# Tuning a minibinder against KhpA

Our target is the RNA-binding protein KhpA, or possibly one domain of it.

Target sequence: MGELVEIIAKALVDNPDEVEVNEIEGTQSVIIELKVAEEDMGKIIGKQGRIAKAIRTVVKAAAIKENKRVVVEIIQ

Starting binder: SSNPELAKALIEAVKDLEKDGDEGNPKQFIKLLKALAKFLAKNHPKFKERVTKAFSDFDEGDEEEVFKEFKKIAEELL

Every structure and effect on binding here is a computed guess, and none has been measured.

## Round 1

We begin with Glu5Pro + Ala13Val + Phe39Tyr. In the binder's first helix, Glu5 has no lasting target contact and Ala13 touches target Val58. In its second, Phe39 lies against target Glu3, Leu4 and Ile7.

The prediction suggests better binding, so this becomes our baseline. The binder shifts: Pro5 meets target Ile64, Val13 meets Ala54 and Thr57, and Tyr39 keeps Leu4 and Ile7. Binder Asp20 switches its salt bridge from target Lys53 to Arg50. Added nonpolar contact may help, but we cannot credit any one substitution.

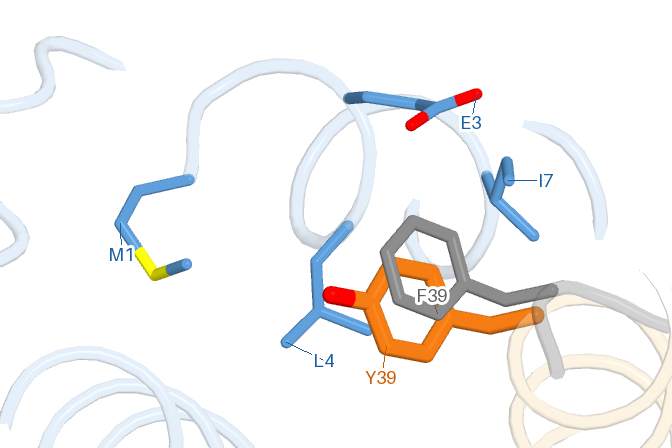
Phe39Tyr, with the old side chain gray, the new one orange, and target Met1, Glu3, Leu4 and Ile7 blue. Each close-up shows one of several predicted models, with close polar atoms joined by dashes; a bond that most other predictions lack is treated as absent in the text.

## Round 2

Next comes Phe29Tyr, where the second helix rests on target Ile51.

The binder is now predicted to bind more readily, and we carry Tyr29 forward. It still touches Ile51, so the ring seems to do the same job. The contacts don't reveal what the hydroxyl adds.

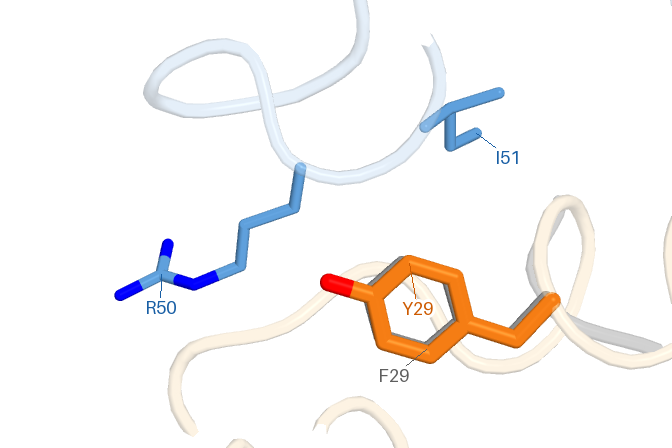
Phe29Tyr beside target Arg50 and Ile51.

## Round 3

Consider Asp20Tyr + Ala35Trp. Asp20 pairs with target Arg50, while Ala35, in the second helix, nestles against target Ile7 and Ile8.

Relative to the baseline, we expect a far poorer binder. Tyr20 touches Arg50 without a salt bridge, and Trp35 reaches target Leu4, Ile8 and Val58. The binder shifts, and its Leu6 and Leu10 lose target Ala62 and Val58. The lost charge, the added bulk or both could be responsible.

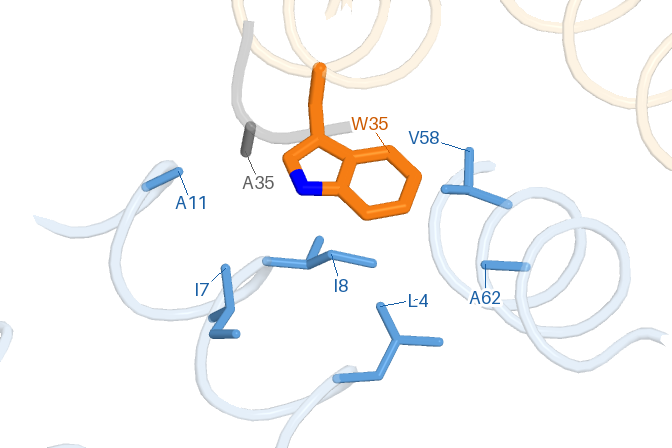
Ala35Trp among target Leu4, Ile7, Ile8, Ala11, Val58 and Ala62.

## Round 4

Glu64Ala changes a fourth-helix residue with no regular target partner.

Per the model, affinity probably stays about the same, so the baseline stands. Alanine finds no partner either, and this charge appears dispensable.

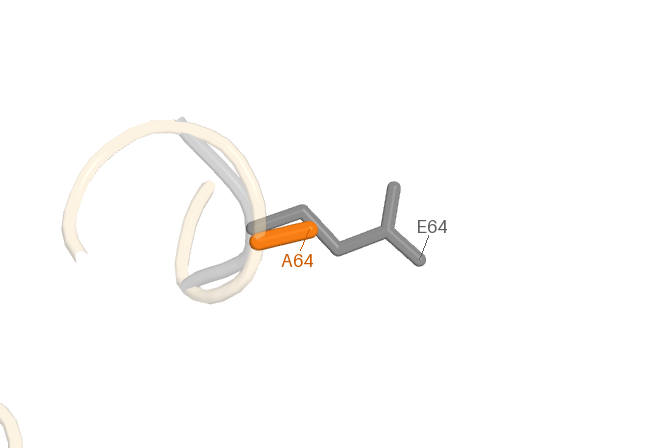
Glu64Ala, with no target residue near enough to draw.

## Round 5

Now Lys19Gln, at a first-helix position without sustained target contact.

Predicted binding is on par with the baseline, and we keep lysine. Glutamine also stays clear of the target, which likely explains the indifference.

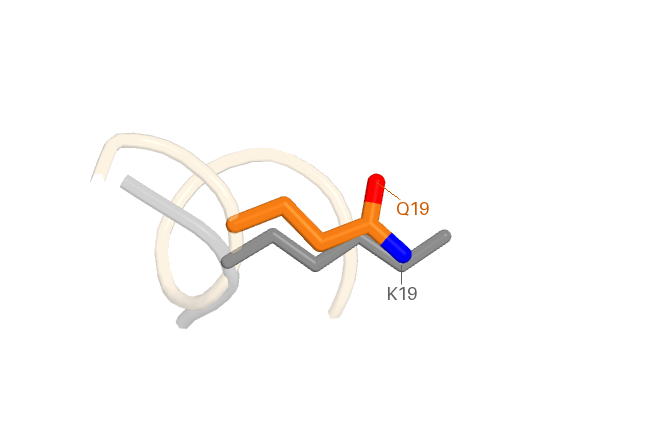
Lys19Gln, with no target residue close enough to show.

## Round 6

Take Leu10Ala + Glu23Lys. Leu10, in the first helix, leans on target Val58, and loop residue Glu23 grazes target Lys47.

The calculation suggests much poorer binding. Ala10 loses its contact, Lys23 still only grazes Lys47, and binder Leu6 moves from target Ala62 to Val58. Shrinking the leucine may leave a gap, though a positive charge near target Lys47 could also hurt.

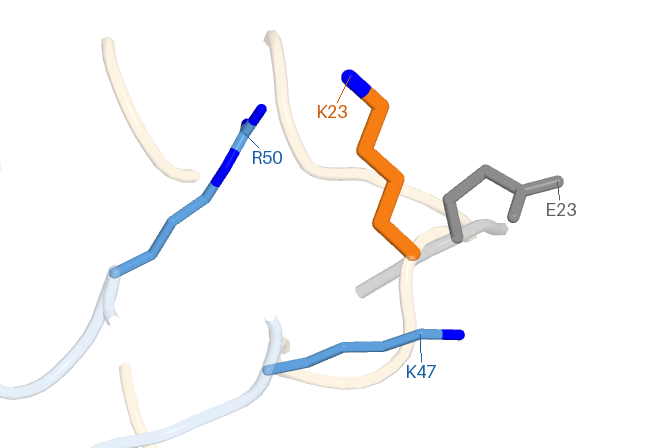
Glu23Lys near target Lys47 and Arg50.

## Round 7

Ser56Lys alters a third-helix residue that has no steady hold on the target.

This binder is predicted to bind far less readily. Lys56 makes no lasting contact either, yet binder Leu6, Leu10 and Val13 lose target Ala62, Val58 and Thr57, respectively. The effect seems indirect, and the contacts don't tell us its cause.

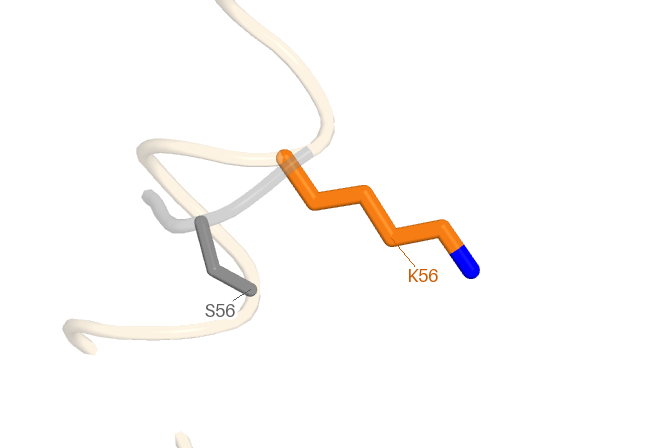
Ser56Lys, with the old binder laid onto the new pose and no target residue near enough to draw.

## Round 8

Here we have Ala9Lys + Asp20Ser + Leu36Ile. Ala9, in the first helix, touches target Thr57, and Asp20 pairs with target Arg50. Leu36, in the second, contacts target Ile8 and Val58.

Against the baseline, the computed result is a poorer binder. Lys9 reaches Thr57 and target Ala61, Ser20 hydrogen-bonds to Arg50, and Ile36 keeps only Ile8. Giving up the salt bridge is one plausible cost, and lysine's length and charge another.

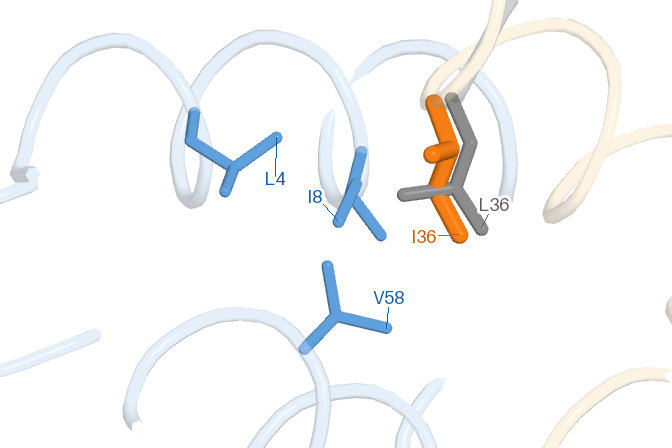
Leu36Ile facing target Leu4, Ile8 and Val58.

## Round 9

On to Pro5Tyr + Val13Asn + Leu36Arg. Pro5 touches target Ile64, Val13 touches Ala54 and Thr57, and Leu36 touches Ile8 and Val58.

Per the model, affinity probably falls sharply. No reliable bound arrangement emerges, so we have no new contacts to read. Putting polar and charged groups on a largely greasy surface is a likely problem, though the causes can't be separated.

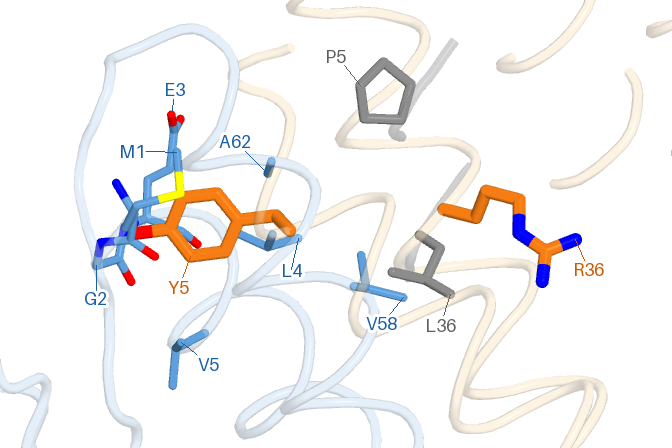
Leu36Arg and Pro5Tyr laid onto the earlier design's pose, with target residues including Leu4, Val58 and Ala62.

## Round 10

Next is Asn3Tyr + Lys31Phe. Asn3, in the opening loop, touches target Lys65, while Lys31, in the second helix, brushes target Ala11 and Leu12.

For binding, this pair is predicted to be far inferior to the baseline. Tyr3 loses Lys65, and Phe31 only brushes the same neighbors. Neither ring finds a snug home, but that hardly explains so large a drop.

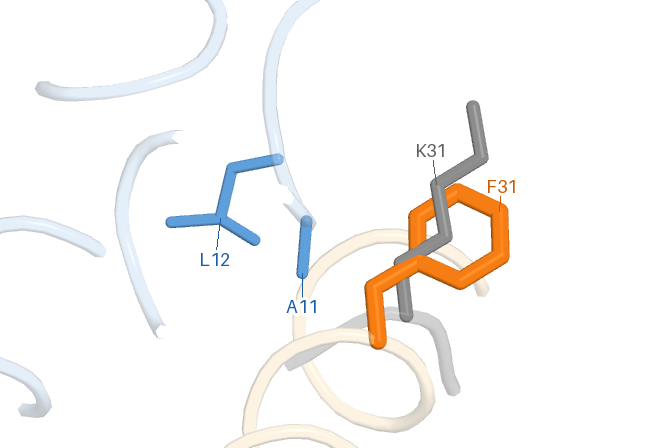
Lys31Phe next to target Ala11 and Leu12.

## Round 11

With Pro5Asp + Leu6Ala, we change first-helix neighbors that touch target Ile64 and Ala62, respectively.

The prediction points to much poorer binding. Asp5 stays against Ile64, but Ala6 loses its partner, and binder Leu10 and Val13 lose target Val58 and Thr57. A charge against isoleucine and a shortened leucine could each loosen this helix.

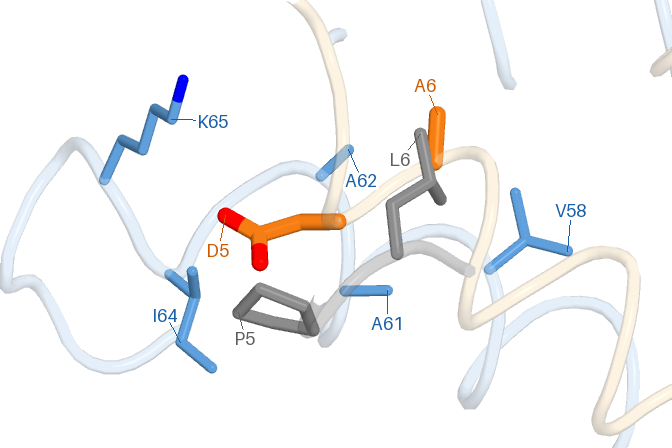
Pro5Asp and Leu6Ala near target Val58, Ala61, Ala62, Ile64 and Lys65.

## Round 12

Now Leu36Ile + Phe47Val. Leu36 contacts target Ile8 and Val58, and Phe47, in the binder's third helix, has no stable target contact.

The binder is expected to bind more readily, and both substitutions join the baseline. Ile36 keeps only Ile8, Val47 has no target partner, and binder Tyr39 picks up target Glu3. Packing within the binder may change, but the contacts give no clear explanation. Ile36 also appeared in round 8's setback, so we cannot call it helpful by itself.

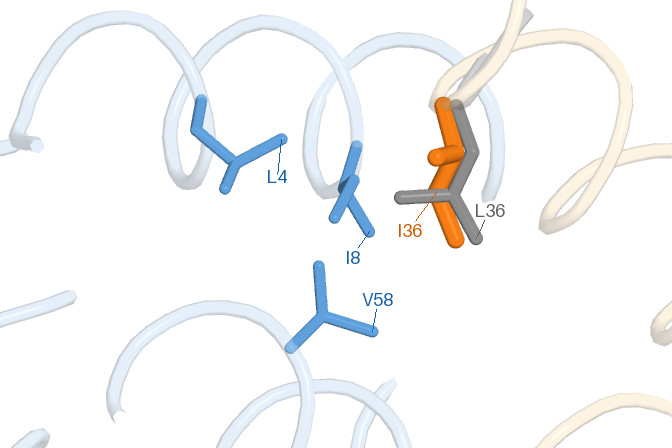
Leu36Ile alongside target Leu4, Ile8 and Val58.

## Round 13

Leu32Pro replaces a second-helix residue that sits on target Ile8.

Relative to the baseline, the modelled binder is far poorer. Pro32 touches target Ala11 and Leu12 instead, binder Gln28 loses its hydrogen bond to target Leu12, and binder Leu6 and Leu10 lose Ala62 and Val58. Proline lacks a backbone NH, so it probably distorts the helix here, whereas Pro5 sits at a helix's start, where proline is easily accommodated.

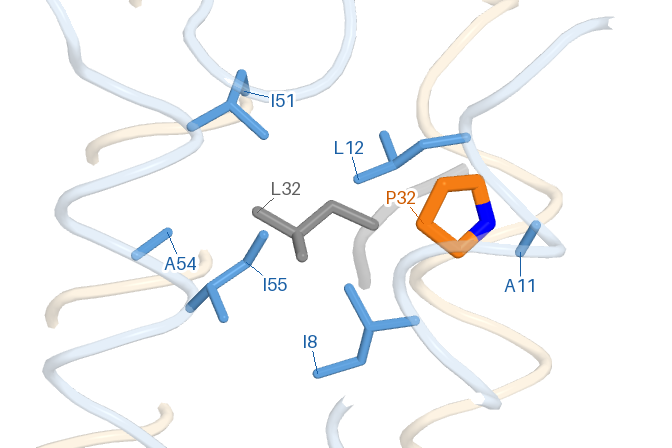
Leu32Pro among target Ile8, Ala11, Leu12, Ile51, Ala54 and Ile55.

## Round 14

Consider Tyr29Trp + Ala35Met. Tyr29 rests on target Ile51, and Ala35 on target Ile7 and Ile8.

Per the model, affinity probably drops a long way. Both keep their partners, Trp29 adding target Arg50 and Met35 adding target Ala11. However, binder Ile36 loses Ile8, and Tyr39 loses Ile7 and target Glu3. As in round 3, bulk at position 35 may prop the helix away, though neither round isolates it.

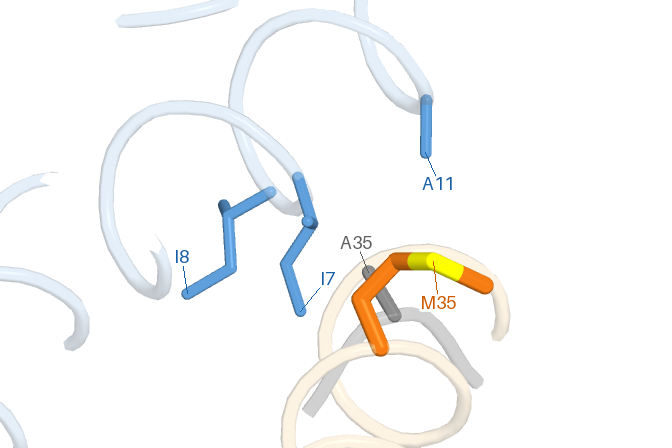
Ala35Met against target Ile7, Ile8 and Ala11.

## Round 15

Next, Ser1Asp + Gln28Asn + Asn43Gly. Ser1 and Asn43 skim target Lys65 and Glu3, respectively. Gln28, in the second helix, hydrogen-bonds to the backbone of target Leu12 and Lys43 and touches Leu12 and Ile51.

Predicted binding is inferior to the baseline. Asp1 and Gly43 have no steady partners, and Asn28 loses both hydrogen bonds. Asparagine is one carbon shorter and probably cannot reach, though the other substitutions may contribute.

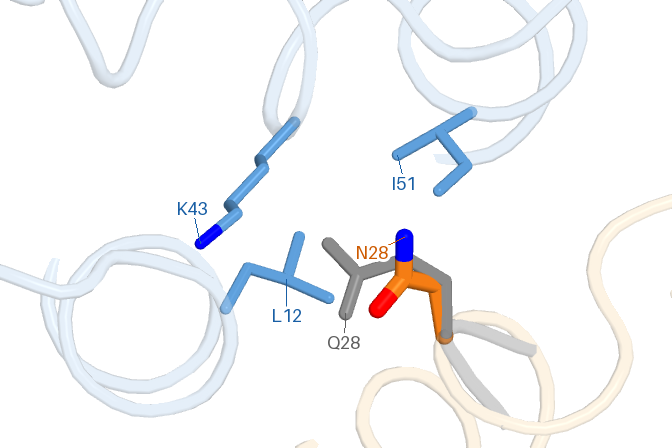
Gln28Asn near target Leu12, Lys43 and Ile51.

## Round 16

Now Leu6Ile + Asp20Glu + Lys31Arg. Leu6 touches target Ala62, Asp20 pairs with Arg50, and Lys31 lightly contacts Ala11 and Leu12.

The calculation suggests poorer binding. Ile6 adds target Ala61, Glu20 keeps the salt bridge, and Arg31 remains peripheral, but binder Leu10 loses target Val58. Even with the chemistry conserved, altered shapes may unsettle the first helix.

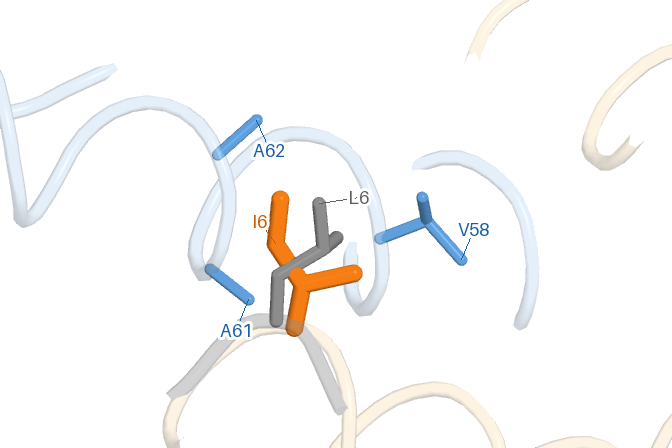
Leu6Ile beside target Val58, Ala61 and Ala62.

## Round 17

Take Lys8Tyr + Asn43His. Lys8, in the first helix, has no consistent target contact, and Asn43, in the second, skims target Glu3.

The binder is predicted to bind much as before, so the baseline stays. Tyr8 finds no partner, and His43 hydrogen-bonds to Glu3 while binder Tyr39 lets go of it. This may simply trade one contact for another.

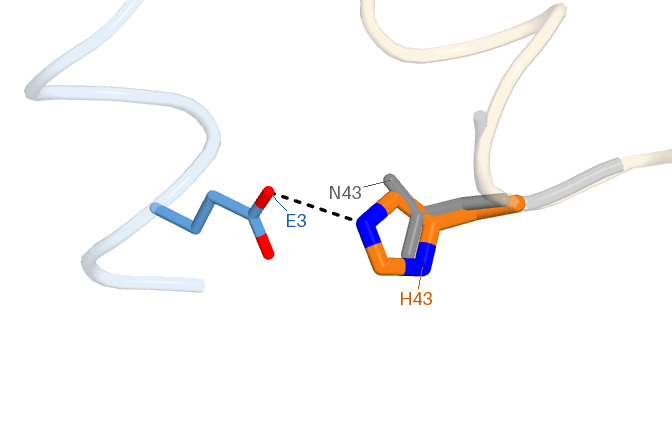
Asn43His with target Glu3.

## Round 18

Then Asp16Trp + Lys42Arg. Asp16, in the first helix, grazes target Lys53, while Lys42, in the second, forms a salt bridge with target Glu3.

We get a roughly equivalent binder in the prediction, and keep the baseline. Trp16 lies against Lys53 and target Ala54, and Arg42 retains the bridge while touching target Ile7. Both sites appear to have room, with little reward for filling it.

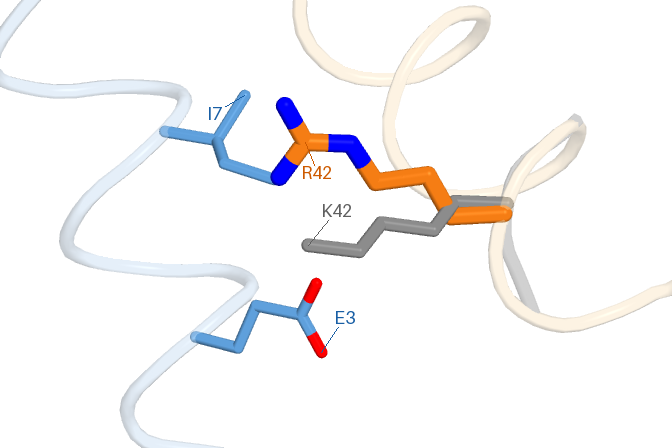
Lys42Arg near target Glu3 and Ile7.

## Round 19

Ala9Asp changes a first-helix residue now in only faint contact with target Thr57 and Ala61.

Per the model, affinity probably falls steeply. Asp9 presses against both, while binder Leu6 slides from target Ala62 to Ala61. Recalling Lys9 in round 8, we can infer that this spot suits a small, uncharged side chain.

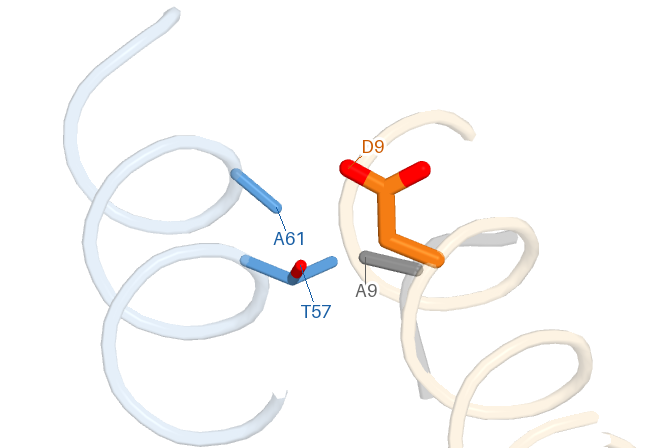
Ala9Asp facing target Thr57 and Ala61.

## What KhpA wants from a binder

Our best design is round 12's, carrying Glu5Pro + Ala13Val + Phe29Tyr + Leu36Ile + Phe39Tyr + Phe47Val. It has a confidently modelled interface and is predicted to bind far better than the start.

Final binder: SSNPPLAKALIEVVKDLEKDGDEGNPKQYIKLLKAIAKYLAKNHPKVKERVTKAFSDFDEGDEEEVFKEFKKIAEELL

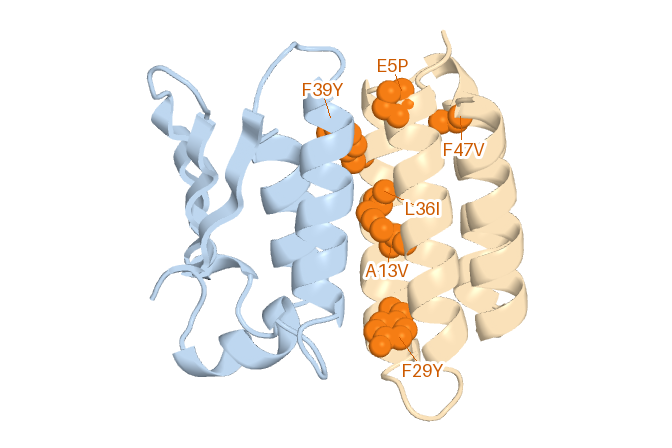
The final complex, with the target pale blue, the binder pale orange, and side chains that differ from the start as orange spheres.

The predictions favor two helices presenting closely fitted, mostly nonpolar side chains. On the binder's first helix, Pro5 meets target Ile64, Leu6 meets Ala62, Leu10 meets Val58, and Val13 meets Ala54 and Thr57. On its second, Leu32, Ala35 and Ile36 cover target Ile8, while Tyr29 rests on target Ile51 and Tyr39 on Glu3, Leu4 and Ile7.

Around that core, they favor an acid at binder position 20 for target Arg50, a base at 42 for target Glu3, and glutamine at 28 to reach the target's backbone.

They argue most clearly against aspartate at binder position 9, proline at 32 and lysine at 56, each tested alone. Combined substitutions also caution against shrinking binder Leu6 or Leu10, enlarging Ala35, or putting charge into the nonpolar core. Throughout, preserving the fit seems to matter more than adding contacts.